# Minibinder variants against 5-formyltetrahydrofolate cyclo-ligase

The target was 5-formyltetrahydrofolate cyclo-ligase from a Flavobacteriaceae bacterium.

Target sequence: MLSKIEAREKYRNLRKQLPESELLDMSLEIANNLLKFNIWELKTFHLFMTIDENKEVDTKPIFDLLIGKGKEIIIPKININSNTLDSFIFDQKTVFEISNLRIPEPKNGIVFNGKIDVVILPLLVYDLDGNRIGYGKGFYDNFISNLKSEPLKIGVSYFSPEKSLECNNHDINLDYCITPNKIFSFSEKSYY

Starting binder sequence: MSEVKVYRIDDITIVEQDGYLTIIYRNDDGDLSLVRGPADDPEFIKRLRSLLEESLRRRRRRR

A model of the two together, with the target as the first chain:
Amino acid sequence: MLSKIEAREKYRNLRKQLPESELLDMSLEIANNLLKFNIWELKTFHLFMTIDENKEVDTKPIFDLLIGKGKEIIIPKININSNTLDSFIFDQKTVFEISNLRIPEPKNGIVFNGKIDVVILPLLVYDLDGNRIGYGKGFYDNFISNLKSEPLKIGVSYFSPEKSLECNNHDINLDYCITPNKIFSFSEKSYY
Amino acid sequence: MSEVKVYRIDDITIVEQDGYLTIIYRNDDGDLSLVRGPADDPEFIKRLRSLLEESLRRRRRRR
Repeated sequence: MLSKIEAREKYRNLRKQLPESELLDMSLEIANNLLKFNIWELKTFHLFMTIDENKEVDTKPIFDLLIGKGKEIIIPKININSNTLDSFIFDQKTVFEISNLRIPEPKNGIVFNGKIDVVILPLLVYDLDGNRIGYGKGFYDNFISNLKSEPLKIGVSYFSPEKSLECNNHDINLDYCITPNKIFSFSEKSYY
Repeated sequence: MSEVKVYRIDDITIVEQDGYLTIIYRNDDGDLSLVRGPADDPEFIKRLRSLLEESLRRRRRRR
């Protein structure tokens, strides 16, 4: 069982070792596996946006997929004053800006307070029980714990799961994780 | 960020944004598939044309 510190260091190093030429292909495979996943009767999707230089899973293919499927897209923005994530509706007039954390965020727009059906979650590492370790700031754990509904929680990763991770009882777990090779399931939640 | 444009041709969906095309289509096995590339890349456009022609030919054979 890896500690949180050991797991973060291991997977930061594994990301650094990924060839640049493979990143786009892996992100496309993840979008393709999401396309094949049985979630397309659900309406409202919360999707994080990625910065190009951190070798994160590129969510632009998933964004375009959601557009093509006619889904309602909810985009996070860090609220500096409350140190939380706010939810904004994407539409054709949404203007993006790069935040101080190098994340594309909506400059303004309509705040979303409705039901979210699916949350696509950033993560660094996850295990066979659906435990996940993020980048260490807890924004998503707080965000999901404060939601009035219980969305499907779908991680995206280049990597296979660890066997077991050290975790806290406040950590938000995954229902599924989409990788280039396959979809991992950790929950009995299913919309088929 | 440029305007998002969506084109629907039979069961093929094309999303255009920021100079990229994302195409959702049915492959040879009948499964949905997604390809994405720059709209100004001749090799991607050649690949896209081939995929679309094959998709349309399969639909005609089913009839």

All structures and binding effects described here were computed, and only experiments could confirm them.

## L34M and R60E

In the binder's fourth strand, Leu34 lay against target Leu65 and made a backbone hydrogen bond to target Asn32, while binder Arg60, in the helix, had no lasting target contact. Substituting both caused a large predicted loss, and the starting design remained the parent sequence.

Met34 kept the hydrogen bond and touched target Leu28, Ala31, Asn32, Leu35, Pro61 and Leu65. Glu60 stayed clear of the target, and binder Ile24 lost contact with target Leu35. These contacts did not readily explain so large a drop.

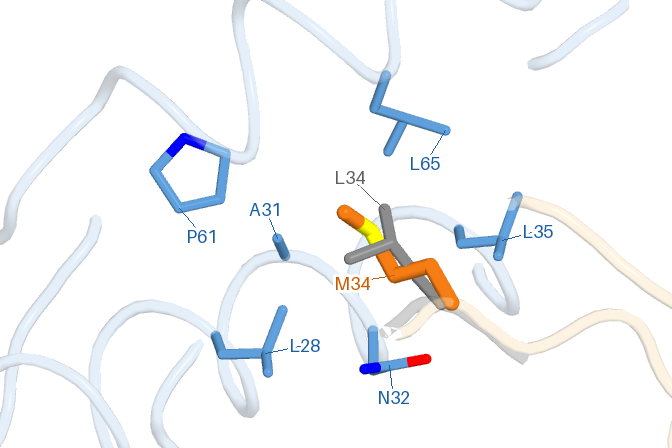
L34M beside target Leu28, Ala31, Asn32, Leu35, Pro61 and Leu65, with the old side chain gray, the new one orange and target residues blue. The close-ups each come from a single predicted structure, whose polar contacts are dashed; some don't hold up in repeat predictions, and the text doesn't count them.

## M1S

Met1, at the binder's N-terminus, rested on target Phe63, Phe90 and Phe96. With serine there, predicted affinity was essentially unchanged, and the parent sequence was kept.

Ser1 only grazed target Val95. Binder Arg36 gained contact with target Lys60, while binder Ile24 lost target Leu35. A chain end is often mobile, which may be why its aromatic contacts counted for little.

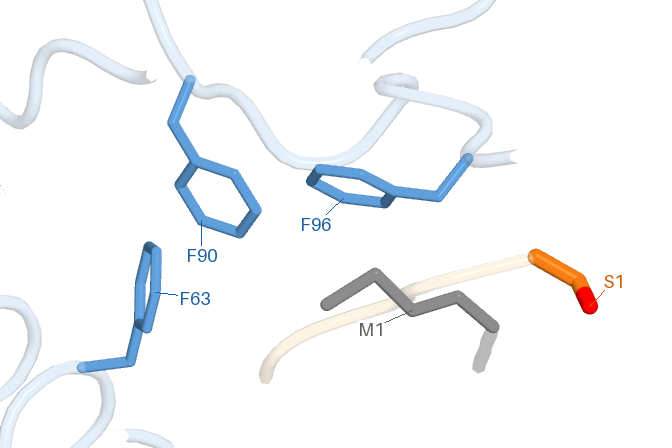
M1S with target Phe63, Phe90 and Phe96.

## R36Y

Binder Arg36, in the fourth strand, lay along target Leu28 and Pro61 and formed a salt bridge with target Asp64. The tyrosine variant ranked far lower and was discarded.

It could not be placed reliably on the target, so its contacts were unknown. Tyrosine is large but uncharged, and the missing salt bridge was a likely cause.

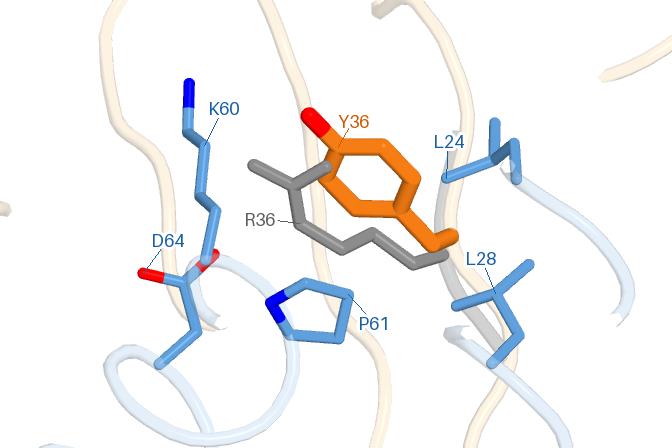
R36Y with target Leu28, Lys60, Pro61 and Asp64.

## V4T and R36M

Val4, in the binder's N-terminal loop, touched target Ile67 and hydrogen-bonded through its backbone to target Gln92. It became threonine, and binder Arg36, the partner of target Asp64, became methionine. Predicted affinity decreased sharply, and neither substitution was kept.

The binding orientation became uncertain. Methionine resembles arginine's aliphatic stem but lacks its charge, and threonine brings a hydroxyl to a hydrophobic contact. Either could have contributed.

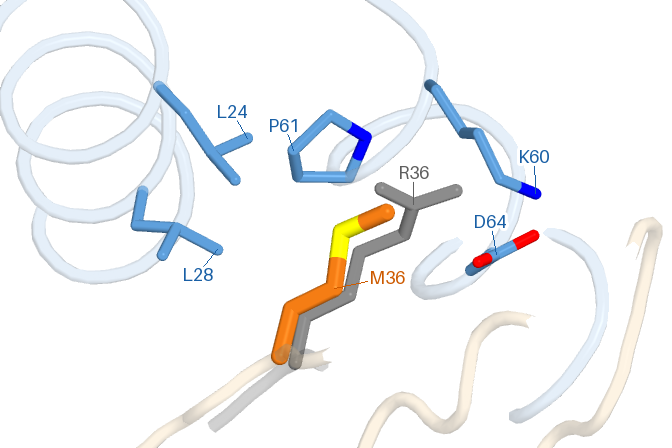
R36M with target Leu28, Lys60, Pro61 and Asp64.

## L34E and R36H

This variant replaced binder Leu34, which contacted target Leu65 and Asn32, together with the salt-bridging binder Arg36. The modelled interface deteriorated severely, so the parent sequence stood.

No dependable binding geometry emerged. Glutamate would bring a charge to a largely nonpolar patch, and histidine, shorter than arginine and mostly neutral, would pair poorly with target Asp64. The two effects could not be separated.

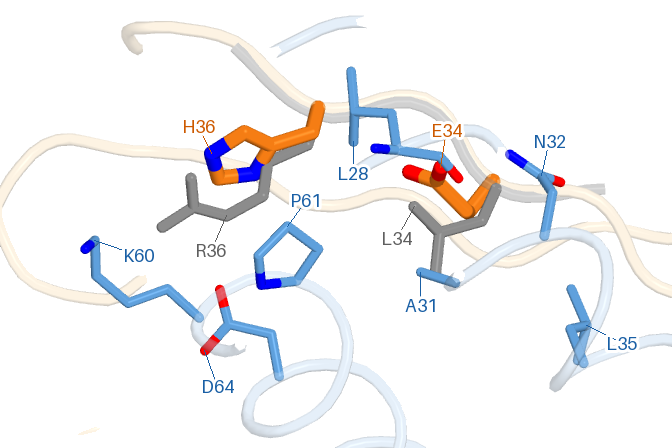
L34E and R36H laid onto the earlier design's pose, with target Leu28, Asn32, Leu35, Pro61 and Asp64.

## V4F and V15F

Binder Val4 and Val15 both touched target Ile67, and Val15, in the second strand, also met target Asp64. Changing both to phenylalanine was predicted to destabilize the complex strongly, and the variant was dropped.

Its position on the target was unresolved. Rigid rings may have been too bulky for spaces that held valines, although one alone might have been responsible.

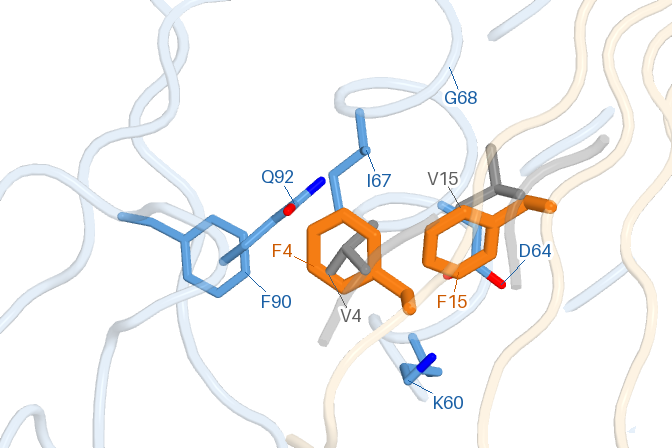
V4F and V15F with target Asp64, Ile67, Gly68, Phe90 and Gln92.

## R36L

Leucine alone replaced binder Arg36, the residue contacting target Leu28, Pro61 and Asp64. The result was a large predicted loss, leaving the parent sequence in place.

Again the binder had no well-defined placement. Leucine could in principle suit the nonpolar neighbours, so hydrophobic contact apparently could not replace arginine's reach and charge.

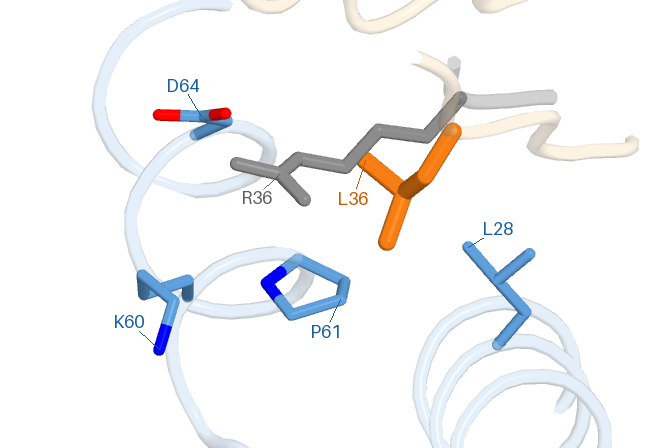
R36L laid onto the earlier design's pose, with target Leu28, Lys60, Pro61 and Asp64.

## L32P and L34M

Both substitutions fell in the binder's fourth strand, where Leu32 touched target Leu35 and Leu34 contacted target Leu65 and Asn32. Predicted affinity increased, and this variant became the parent sequence.

Pro32 still touched target Leu35. Met34 kept the backbone hydrogen bond to target Asn32 and spread across target Leu28, Ala31, Asn32, Leu35, Pro61 and Leu65, while binder Arg36 gained target Lys60. Flexible methionine may have filled this patch between helices more fully, and proline may have stiffened the backbone, but neither was tested alone. Since Met34 made the same contacts alongside R60E, that earlier loss probably came from Glu60 or from the absence of Pro32.

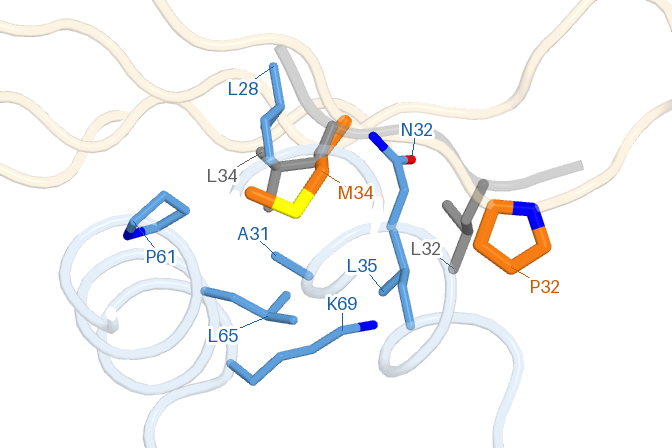
L32P and L34M with target Leu28, Ala31, Asn32, Leu35, Pro61 and Leu65.

## V4I

Binder Val4, whose side chain touched target Ile67, was lengthened to isoleucine. The modelled interface improved, and Ile4 joined Pro32 and Met34 in the parent sequence.

Ile4 reached target Phe63 and Phe90 as well as Ile67, and held the backbone hydrogen bond to target Gln92. Binder Met1 also gained contact with target Phe90, and binder Ile24 with target Gly68. The extra carbon probably filled hydrophobic space while preserving valine's β-branched shape.

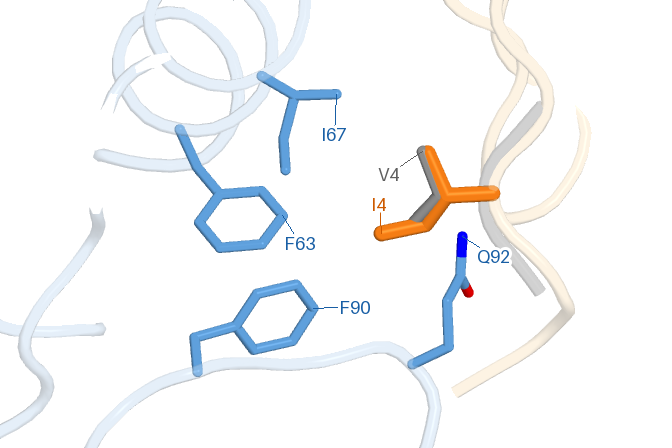
V4I with target Phe63, Ile67, Phe90 and Gln92.

## R8E

Arg8, in the binder's first strand, donated a hydrogen bond to the backbone of target Gly68. Reversing its charge left the ranking about level, and the substitution was not adopted.

Glu8 made no persistent target contact. The lost bond was probably exposed enough for water to replace it at little cost.

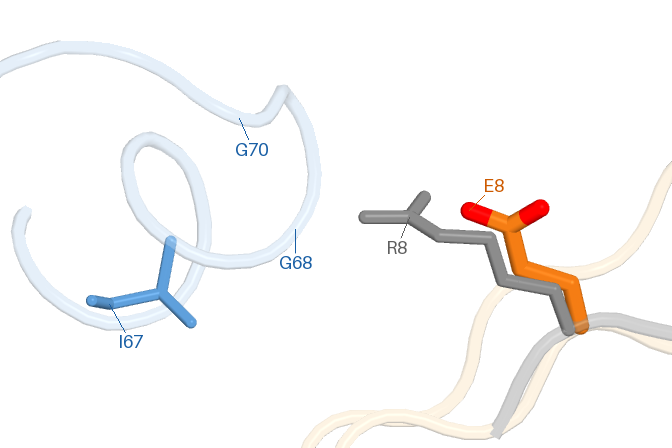
R8E with target Ile67, Gly68 and Gly70.

## S2V and S55A

Neither Ser2, in the binder's N-terminal loop, nor Ser55, in its helix, had a regular target contact. Changing them to valine and alanine produced no clear predicted gain or loss, so both serines stayed.

Val2 settled against target Phe90 and Phe96 and formed a backbone-to-backbone hydrogen bond with target Gln92, while Ala55 made no lasting contact. Binder Met1 lost target Phe90, which may have offset the additions.

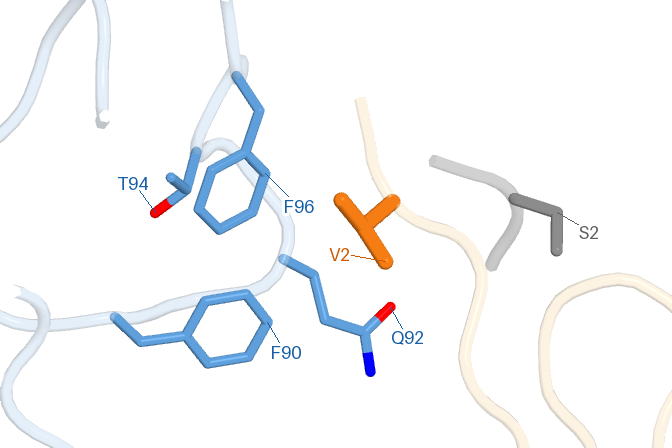
S2V with target Phe90, Gln92, Thr94 and Phe96, the old binder laid onto the new pose.

## V6K

Binder Val6, in the first strand, only brushed target Ile67. The lysine variant ranked alongside the parent sequence and did not replace it.

Lys6 lay against target Gly68 and hydrogen-bonded to the backbones of target Ile67 and Gly68. Binder Arg8 lost its own bond to that glycine, suggesting that one basic side chain had simply taken over from another at the end of the target helix.

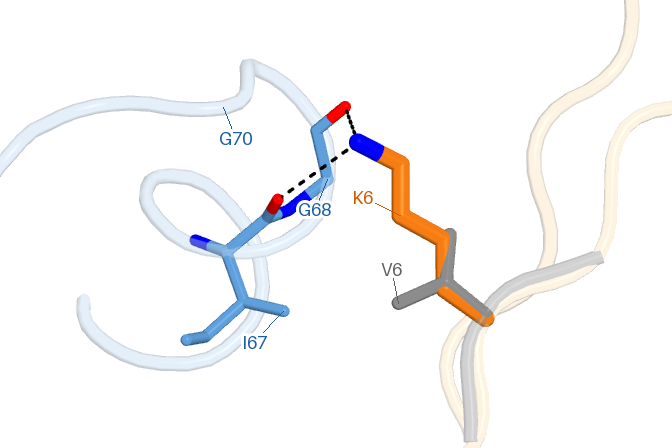
V6K with target Ile67, Gly68 and Gly70.

## V6Y and R36T

Tyrosine replaced binder Val6, with its faint contact to target Ile67. Threonine replaced binder Arg36, which now lay along target Lys60 and Pro61 while pairing with target Asp64. The variant ranked far lower and was set aside.

Its docking was too uncertain to assign contacts. Removal of the salt bridge was a plausible cause, but this pair could not reveal the effect of Tyr6.

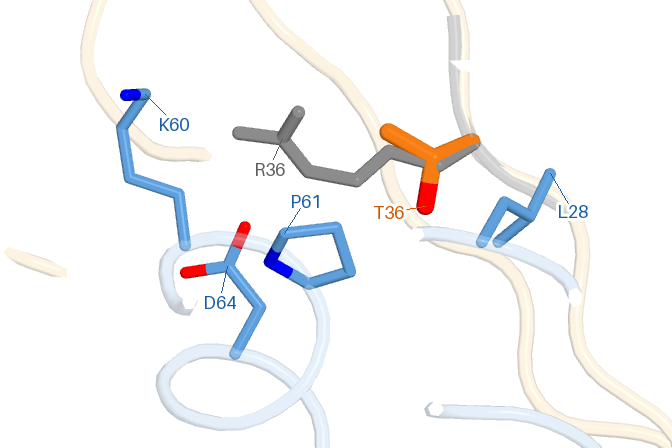
R36T laid onto the earlier design's pose, with target Leu28, Lys60, Pro61 and Asp64.

## T22D and M34F

Thr22, in the binder's third strand, touched and hydrogen-bonded to target Asp64, and binder Met34 covered the patch around target Leu35 and Leu65. Substituting both brought a steep decrease in predicted affinity, and the parent sequence was retained.

No reliable arrangement of the complex was found. Asp22 would set a negative charge against target Asp64, and a rigid Phe34 might not fit where methionine could bend. Either or both may have mattered.

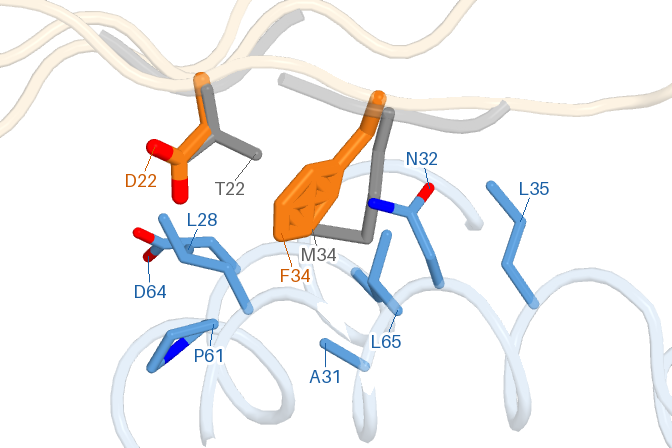
T22D and M34F with target Leu28, Asn32, Leu35, Pro61, Asp64 and Leu65.

## I4L and V15A

Binder Ile4 contacted target Phe63, Ile67, Phe90 and Gln92, and binder Val15 contacted target Asp64 and Ile67. With leucine and alanine in their places, the modelled interface deteriorated greatly, and the variant was not kept.

The binder's placement was again doubtful. Leucine moves the branch point and alanine removes bulk, so the fit around target Ile67 may have loosened through either substitution.

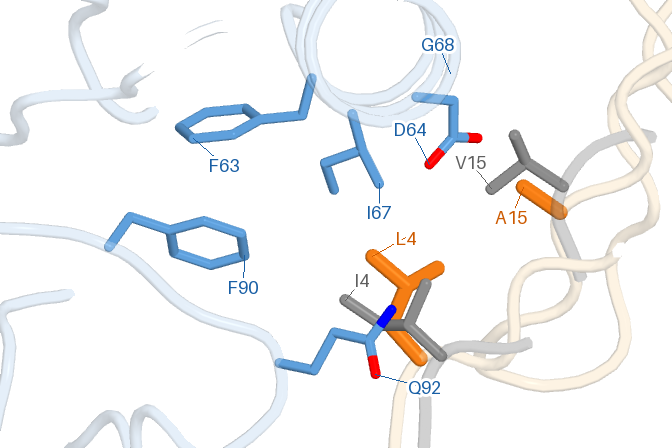
I4L and V15A with target Phe63, Asp64, Ile67, Phe90 and Gln92.

## R36T

Here threonine replaced binder Arg36, the neighbour of target Lys60, Pro61 and Asp64, with no accompanying substitution. This was predicted to destabilize the complex substantially, and arginine stayed.

Thr36 touched only target Leu28, and the salt bridge was gone. Binder Ser33 gained a hydrogen bond to target Asn32, but binder Ile4 and Gln17 both lost target Phe63, and Gln17 lost its hydrogen bond to target Asp64. Arginine therefore seemed to steady neighbouring contacts too. R36T alone could account for the large loss seen with V6Y.

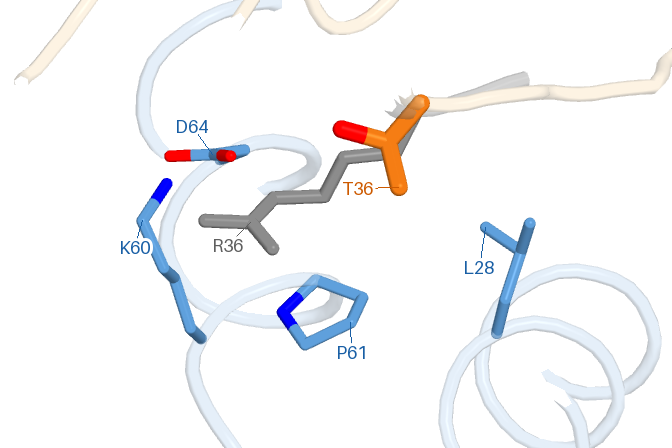
R36T with target Leu28, Lys60, Pro61 and Asp64.

## S2V

Binder Ser2, which had no consistent target contact, was changed to valine on its own. Predicted affinity stayed about the same, and the parent sequence was unchanged.

Val2 again met target Phe90 and Phe96 and bonded backbone to backbone with target Gln92. Binder Met1 lost both phenylalanines, so the two positions apparently competed for one surface.

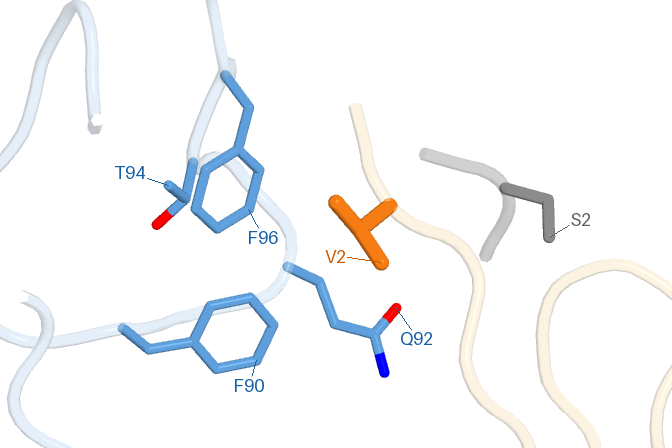
S2V with target Phe90, Gln92, Thr94 and Phe96.

## I45L

Ile45, in the binder's helix, had no sustained contact with the target. The leucine variant ranked about equal and was not carried forward.

Leu45 also stayed off the interface, although binder Ile4 gained a packing contact with target Gln92. A conservative substitution away from the target presumably disturbed little.

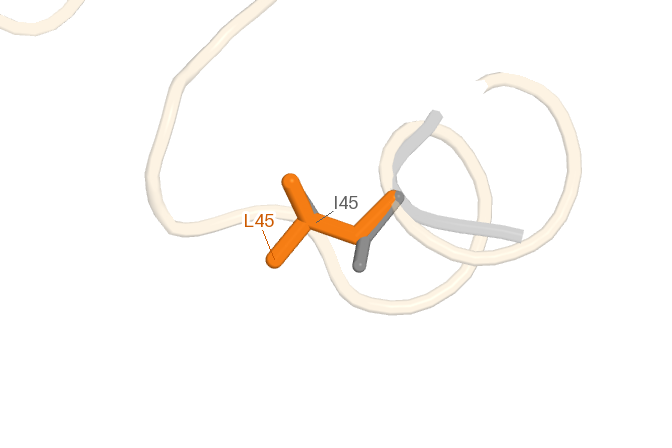
I45L, with no target residue close enough to be drawn.

## Final design and target preferences

The best design carried V4I, L32P and L34M. It ranked higher than the starting design, and its interface was predicted with confidence.

Final binder sequence: MSEIKVYRIDDITIVEQDGYLTIIYRNDDGDPSMVRGPADDPEFIKRLRSLLEESLRRRRRRR

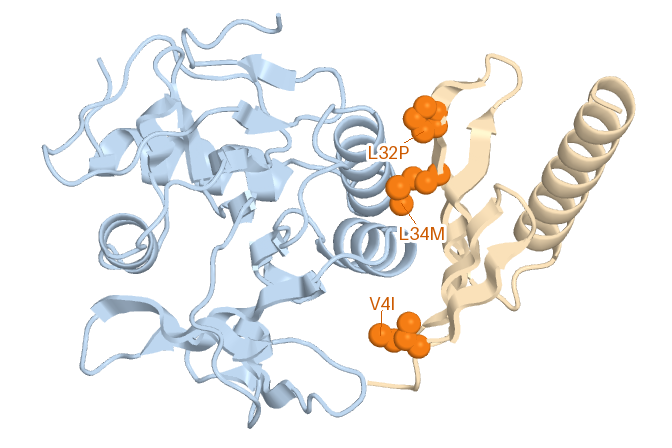
The whole final complex, with the target pale blue, the binder pale orange and the side chains that differ from the start as orange spheres.

The predictions most clearly favored arginine at binder position 36, long enough to lie along target Lys60 and Pro61 and charged to pair with target Asp64. Every variant replacing it ranked far lower, including the single substitutions to tyrosine, leucine and threonine. Binder Thr22 and Gln17 also hydrogen-bonded to that aspartate, making an acidic side chain nearby a likely liability.

On either side, the predictions favored closely fitting hydrophobic residues. Isoleucine suited binder position 4, against target Phe63, Ile67 and Phe90, with binder Val15 also covering Ile67. Flexible Met34, together with Pro32, suited the patch around target Leu35 and Leu65, which binder Ile24 also touched. Phenylalanine at binder positions 4, 15 or 34, along with Thr4, Leu4, Ala15, Asp22, Glu34 and Glu60, appeared only in double variants with large predicted losses, so these warrant caution without individual blame.

The substitutions M1S, S2V, V6K and R8E changed contacts at the binder's edge with little predicted effect. Overall, the predictions favored preserving the charged and polar contacts to target Asp64 and filling the adjacent hydrophobic surfaces with nonaromatic side chains of matching shape.